A glutamate on one strand of this bacterial DUF2513 domain-containing protein stood out at the binding site, where two arginines and a tyrosine from the starting nanobody converged on it. Around it lay hydrophobic side chains, an acidic loop and a helix bearing a lysine.

The target sequence was: MKRDLDLVRKLLLYFEEKPDDRAEECPLIEEYSSLEIKYHLLLMDEAGLLRCEREVTSTGRTIYVLPMSLTWQGHEFLEAARNNEFWRRAKAIVCDKSGALSFEMLKSVLLHLAKESI

The starting nanobody was: EVQLVESGGGLVQPGRSLTLSCAASGSIIDFVLSGWYRQAPGKQRELVAAIDSVGAYYADSVKGRFTISRDNAKNSIYLQMNSLRPEDTALYYCARRARAYPPERYWGQGTQVTVSS

The predicted pose of the binder on its target:
Amino acid sequence: MKRDLDLVRKLLLYFEEKPDDRAEECPLIEEYSSLEIKYHLLLMDEAGLLRCEREVTSTGRTIYVLPMSLTWQGHEFLEAARNNEFWRRAKAIVCDKSGALSFEMLKSVLLHLAKESI
Amino acid sequence: EVQLVESGGGLVQPGRSLTLSCAASGSIIDFVLSGWYRQAPGKQRELVAAIDSVGAYYADSVKGRFTISRDNAKNSIYLQMNSLRPEDTALYYCARRARAYPPERYWGQGTQVTVSS
Repeated sequence: MKRDLDLVRKLLLYFEEKPDDRAEECPLIEEYSSLEIKYHLLLMDEAGLLRCEREVTSTGRTIYVLPMSLTWQGHEFLEAARNNEFWRRAKAIVCDKSGALSFEMLKSVLLHLAKESI
Repeated sequence: EVQLVESGGGLVQPGRSLTLSCAASGSIIDFVLSGWYRQAPGKQRELVAAIDSVGAYYADSVKGRFTISRDNAKNSIYLQMNSLRPEDTALYYCARRARAYPPERYWGQGTQVTVSS
């Protein structure tokens, strides 16, 4: 399943707008299937953007996440991603290099762009 | 107060089937994640299956043999266990997580499943 950077941004906005930190099973985001959303929640937990409860196998592999709220790093990522120009530029850099690059690379590019604008 | 009450355990021969049930009683809670765990003697408790509003999730050791289901009207979850093996012998626990922060997990007392000739 391919990473969708715009879905990541929509999920960050969703969790910022939540009225409380109560756990949720799967946010509803228009135009996306629950499978796509669940896949991206796993990736965002892996990247440290969401505070989640995890269900892991006996071998330690995470098979399910129950998201609650943004982490501190999730908030910082969203602030950089909120700027449409930074978002456009960061997506172009990540997509041109490789469509399969990690959230770690995207996070790094956004934070770099934000630091340069201060 | 919420209590989880399990039933359906027992002694069965290899290859046979059992259905476990878990009913929640007491105050009504909105659950976001429900599942079955098992613990064999001398081993750590492990996830067997979980279910939420969008799907079911299984440990590799039980995929294709076990099916978790949920009946929200009865506030219950079930585990259908087919093609049982001696390795499935364990104390099986129902566990459910509330829509809360933190998402508190409630446990049943467990029901014994023993698979032997």

All structures here were predicted, and every verdict on binding was computed from them rather than measured. Numbering is sequential along each chain, not an antibody scheme.

The first variant changed arginine 97 to phenylalanine in CDR3, where the arginine formed salt bridges with target Glu53 and that central glutamate, Glu55. The calculation disfavored it. No reliable pose emerged, probably because a neutral ring cannot pair with two carboxylates.

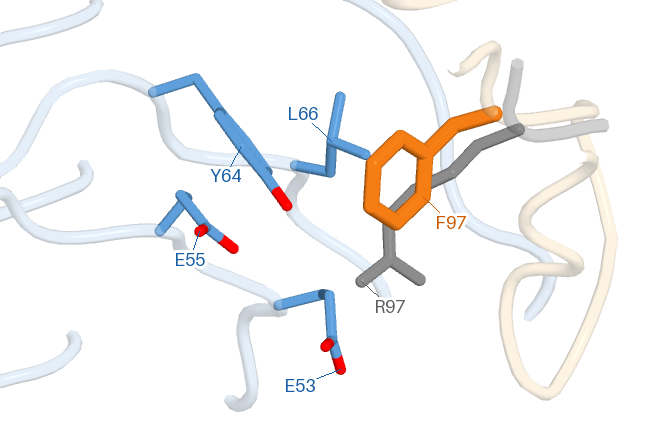
Arginine 97 (gray) to phenylalanine (orange), with target Glu53, Glu55, Tyr64 and Leu66 in blue. These views use one predicted model apiece and draw its polar contacts as dashes; the discussion ignores those that don't recur across predictions.

Next, tyrosine 57 to leucine in CDR2 came with tyrosine 101 to glutamate in CDR3. The first ring had rested on target Tyr64, the second on target Asp21 and Met68. The pair was expected to hurt, and the docking became uncertain. A carboxylate near Asp21 may have been repelled, but neither substitution was isolated.

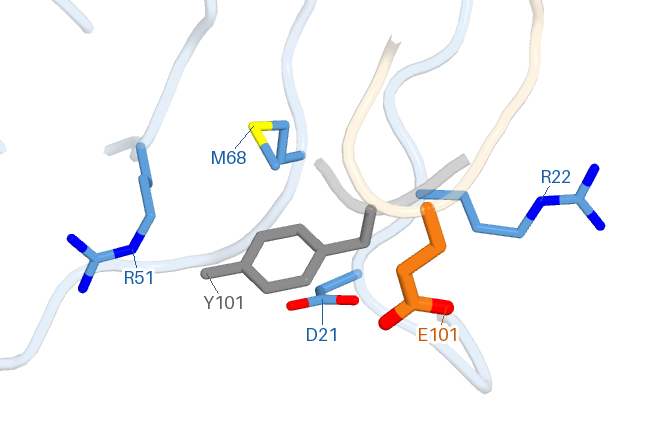
Tyrosine 101 to glutamate, with target Asp21, Arg22, Arg51 and Met68.

The same rings, and their contacts, were involved in tyrosine 57 to methionine with tyrosine 101 to isoleucine. This was predicted to be harmful. The complex was poorly defined, suggesting that hydrophobicity alone could not replace both tyrosines.

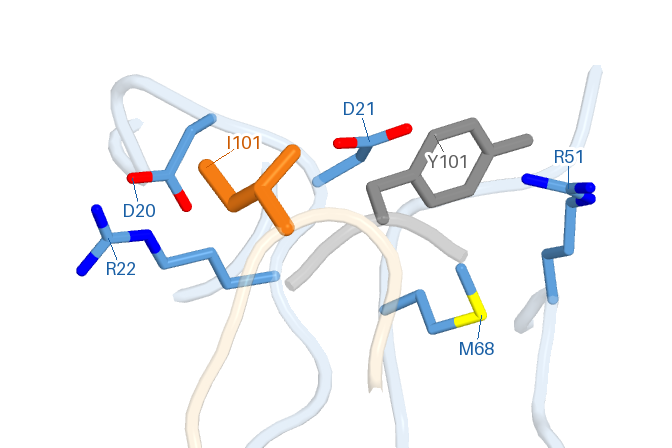
Tyrosine 101 to isoleucine, near target Asp21, Arg22 and Met68.

Valine 32 to asparagine put a polar amide in CDR1, where the valine sat against target Glu25 and Leu66. The substitution was disfavored by the calculation. Its new contacts could not be established with confidence, but an amide was probably a poorer partner for the nonpolar Leu66.

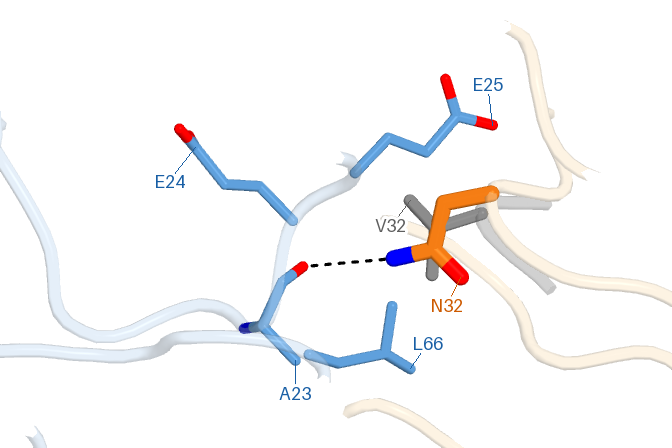
Valine 32 to asparagine, with target Ala23, Glu24, Glu25 and Leu66.

Tyrosine 101 to histidine altered only the ring against target Asp21 and Met68. It was expected to reduce affinity, and gave no dependable pose. Aromaticity by itself was apparently insufficient.

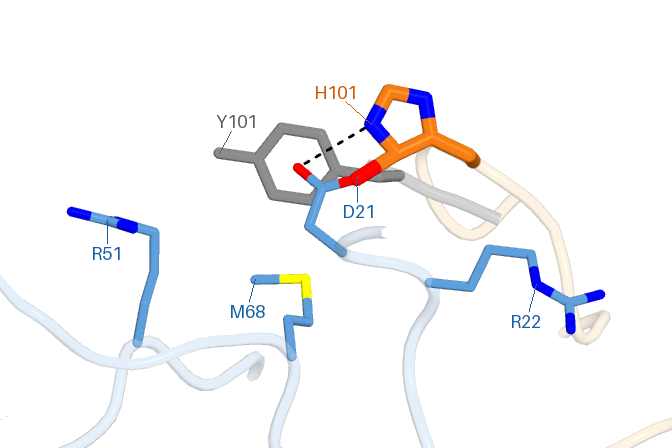
Tyrosine 101 to histidine, with target Asp21, Arg22, Arg51 and Met68.

Tyrosine 101 to arginine put a positive charge at that contact with target Asp21 and Met68. The calculation disfavored it and could not place the nanobody securely. Perhaps a possible salt bridge did not repay the cost of ordering a long, flexible chain.

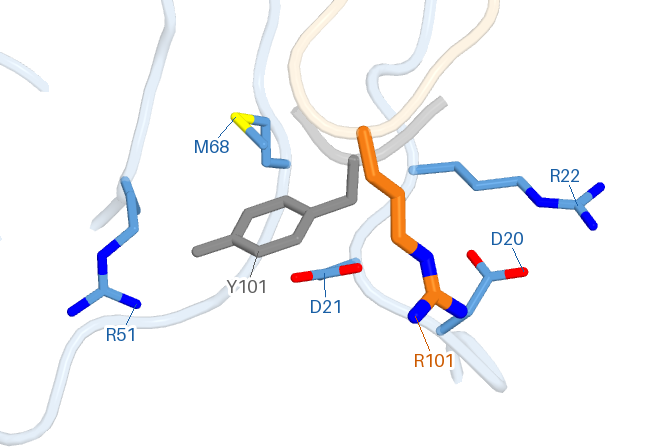
Tyrosine 101 to arginine, with target Asp20, Asp21, Arg22, Arg51 and Met68.

Arginine 99 to glycine changed a CDR3 residue that formed a salt bridge to target Glu25. This was expected to hurt. No clear binding mode remained, which could reflect the lost side chain or a looser loop.

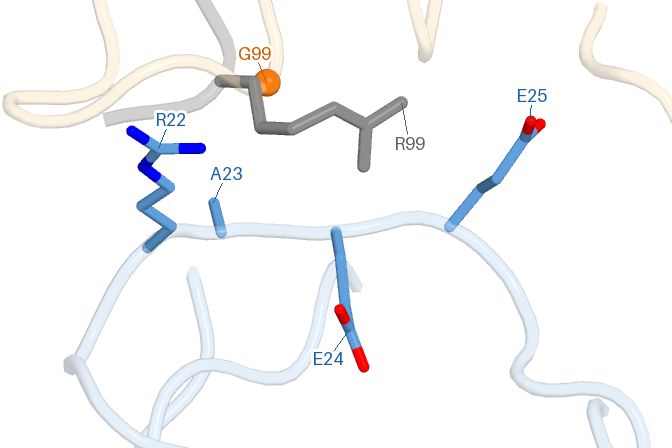
Arginine 99 to glycine, beside target Arg22 through Glu25.

Valine 32 to isoleucine added a carbon where the valine met target Glu25 and Leu66. Predicted to be harmless, it left the baseline unchanged. Isoleucine kept both contacts and reached target Ala23, so the patch seemed to accept extra bulk without rewarding it.

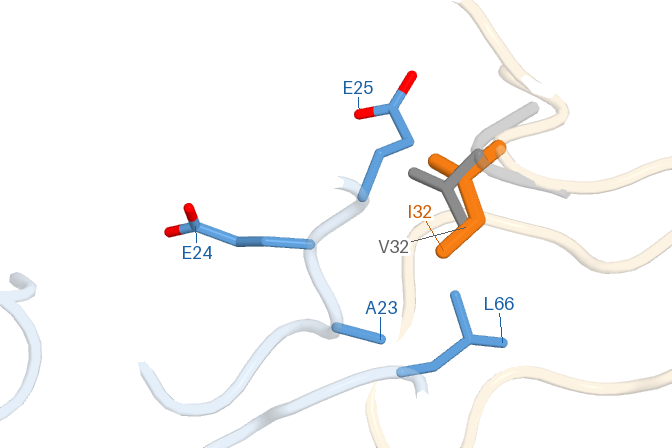
Valine 32 to isoleucine, with target Ala23, Glu25 and Leu66.

Alanine 56 to threonine changed a CDR2 residue with no steady target contact. The calculation strongly favored it, and it became the baseline. Threonine only grazed target Tyr64, but binder Val32, Ala50 and Tyr57 gained packing against target Glu24, Tyr64 and Ile63, respectively, while binder Asp52 lost its hydrogen bond to Tyr64. The branched side chain may have acted indirectly, by reseating CDR2.

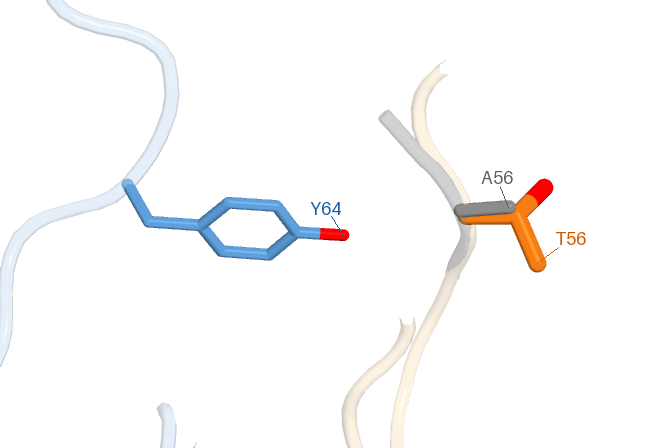
Alanine 56 to threonine, with target Tyr64.

On that background, aspartate 52 to glutamate accompanied tyrosine 57 to arginine in CDR2. The aspartate had paired with target Lys38, touched Tyr64 and lain near the like-charged Glu25; the tyrosine had covered target Thr57, Ile63 and Tyr64. Affinity was expected to fall sharply, and no trustworthy pose was found. Either a longer acid near Glu25 or the lost ring could have been responsible.

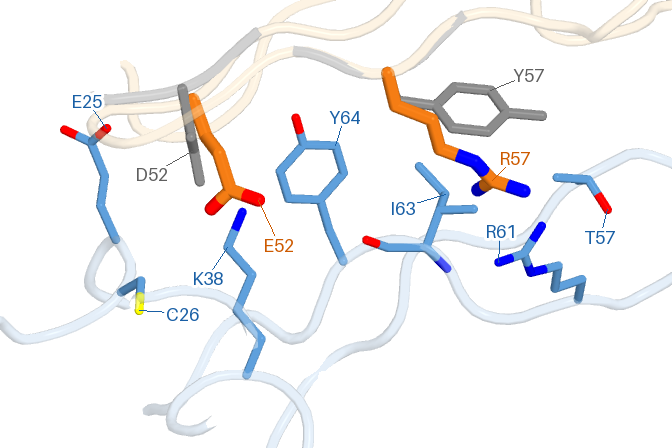
Aspartate 52 to glutamate and tyrosine 57 to arginine, with target Glu25, Lys38, Ile63 and Tyr64.

Phenylalanine 31 to tyrosine in CDR1 and proline 102 to alanine in CDR3 replaced residues that merely brushed target Glu25 and Met68, respectively. Together they were predicted to be very harmful, leaving the docking unresolved. Such light contacts did not explain this, although the proline may have shaped its loop.

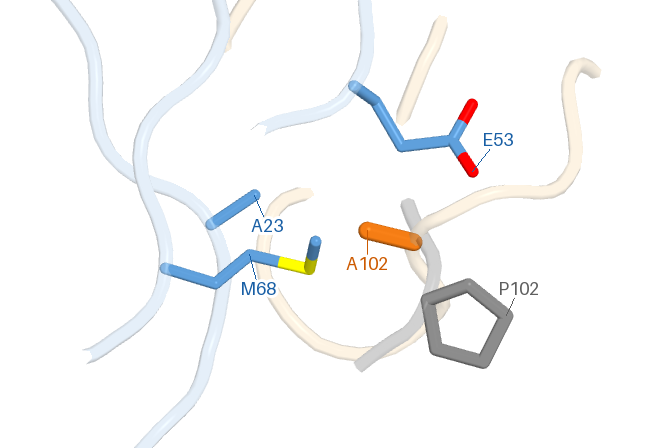
Proline 102 to alanine, with target Ala23, Glu53 and Met68.

Tyrosine 101 to glycine replaced a ring that now lay against target Asp21, Arg51 and Met68. It was strongly disfavored by the calculation. The nanobody had no settled placement, plausibly because glycine both removed packing and freed the backbone.

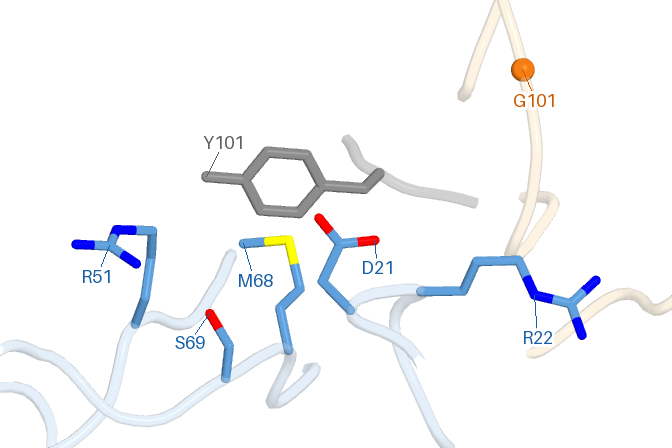
Tyrosine 101 to glycine, near target Asp21, Arg51 and Met68.

Tyrosine 57 to histidine shrank the ring lying on target Thr57, Ile63 and Tyr64. The calculation was indifferent, and the baseline kept tyrosine. Histidine still met Ile63 and Tyr64, suggesting that a smaller flat ring supplied enough packing.

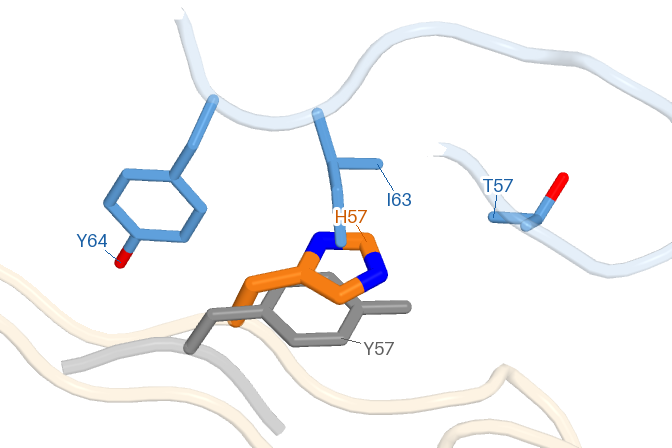
Tyrosine 57 to histidine, with target Thr57, Ile63 and Tyr64.

Alanine 100 to arginine enlarged a CDR3 residue whose backbone hydrogen-bonded to that of target Ala23. It was expected to hurt badly, and yielded no convincing complex. So close a backbone approach may leave little room for bulk or charge.

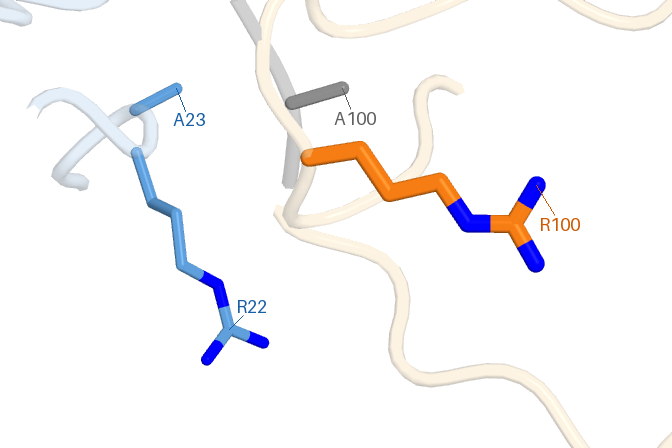
Alanine 100 to arginine, beside target Arg22 and Ala23.

Glycine 55 to serine added a hydroxyl where the CDR2 backbone already hydrogen-bonded to target Tyr64. Expected to enhance affinity, it joined the baseline. Serine kept that bond and added hydrogen bonds to target Lys38 and Tyr64, the likely source of the gain.

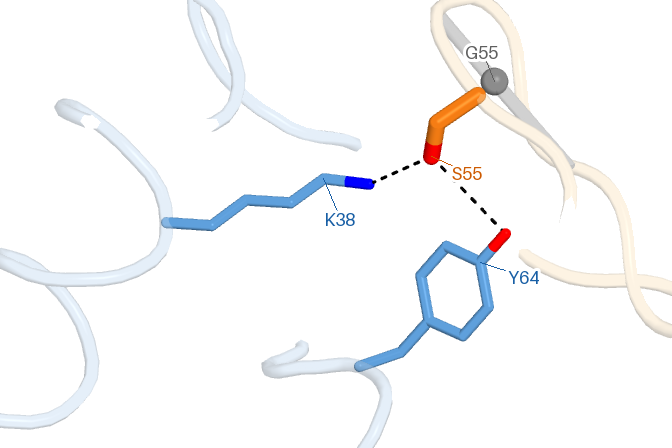
Glycine 55 to serine, with target Lys38 and Tyr64.

Arginine 99 to aspartate was then combined with alanine 100 to aspartate. The arginine now leaned on target Arg22, despite their like charges, and paired with Glu24; the alanine held the backbone of target Ala23. The calculation strongly disfavored the pair and gave no firm pose. Two added carboxylates probably suited this acidic loop poorly.

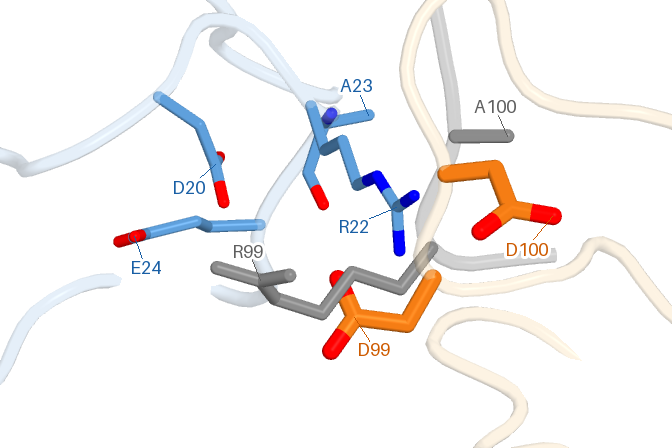
Arginine 99 and alanine 100 to aspartate, with target Asp20, Arg22, Ala23 and Glu24.

Tyrosine 101 to proline put a small, rigid residue in place of the ring on target Asp21, Arg51 and Met68. It was predicted to be neutral and was not carried forward. Proline touched target Asp21 and Arg22, and binder Asp30 gained a salt bridge to Arg22, but CDR2 lost hydrogen bonds to target Glu25, Lys38 and Tyr64. Proline's backbone constraint may have compensated for the missing tyrosine as the other replacements could not.

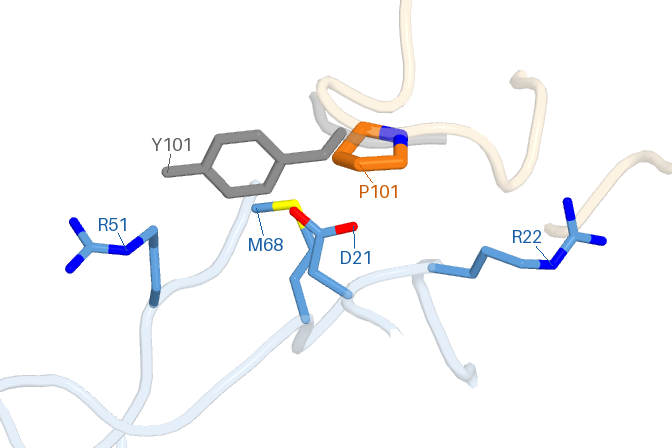
Tyrosine 101 to proline, with target Asp21, Arg22, Arg51 and Met68.

Aspartate 52 to glycine came with proline 103 to asparagine. The aspartate still bridged to target Lys38 and touched Tyr64, close to Glu25, while the CDR3 proline contacted target Ala23, Glu53 and Leu66. The pair was predicted to be helpful and became the baseline. Glycine only skimmed Glu25 and Tyr64, and asparagine lay against Glu53. Binder Val54 gained packing and a backbone hydrogen bond to target Glu25, which lost its contacts with binder Val32 and Arg70, and binder Asp30 paired with target Arg22. Relieving repulsion may have let CDR2 approach Glu25, though neither substitution was tested alone.

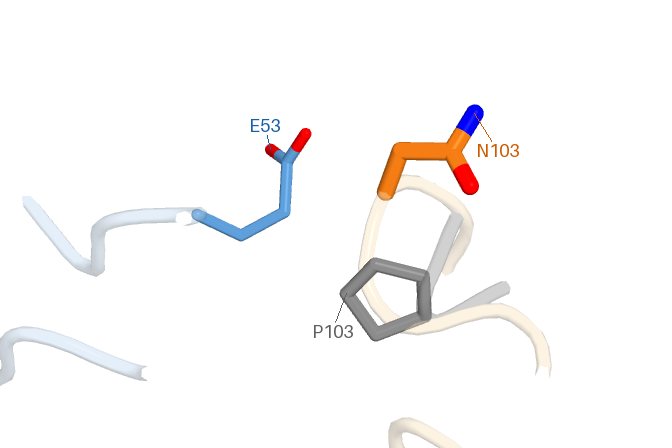
Proline 103 to asparagine, with target Glu53.

Arginine 99 to tryptophan replaced a residue that lay along target Arg22 and hydrogen-bonded to the backbone of Ala23. It was expected to reduce affinity greatly. No reliable arrangement was found; a rigid indole probably could not reproduce arginine's reach and polar contacts.

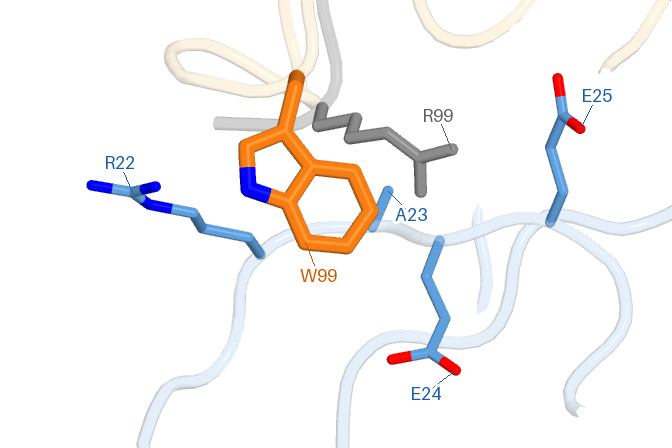
Arginine 99 to tryptophan, beside target Arg22 through Glu25.

The best design overall, strongly favored over the start by the calculation, carried Gly52, Ser55, Thr56 and Asn103 and had a confidently predicted interface: EVQLVESGGGLVQPGRSLTLSCAASGSIIDFVLSGWYRQAPGKQRELVAAIGSVSTYYADSVKGRFTISRDNAKNSIYLQMNSLRPEDTALYYCARRARAYPNERYWGQGTQVTVSS

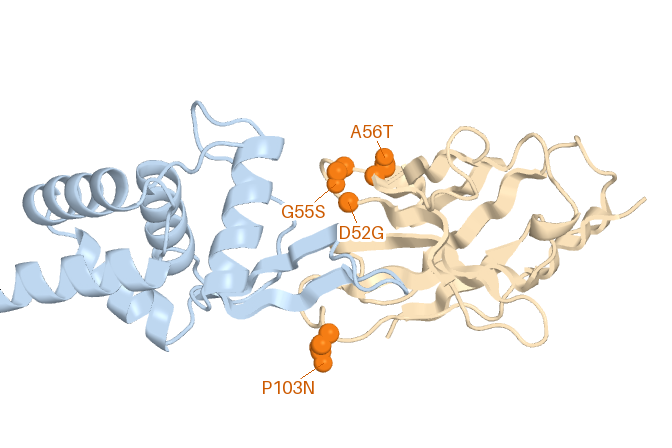
The final complex, with the target pale blue, the binder pale orange and side chains that differ from the start as orange spheres.

Taken together, the predictions favored a binder that met the target's acidic strand with positive charge: Arg97 against target Glu53 and Glu55, alongside the unvaried Arg105 and Tyr37. Along the target's loop they favored binder Arg99, a small Ala100, an aliphatic residue at 32, and tyrosine or proline at 101. Around target Glu25, Lys38 and Tyr64 they preferred serine at binder position 55, threonine at 56 and a flat ring at 57, with glycine at 52 when paired with asparagine at 103. They disfavored losing Arg97 or Arg99, a polar amide at 32, arginine at 100, glycine at 101, and the combinations that brought acids into CDR3.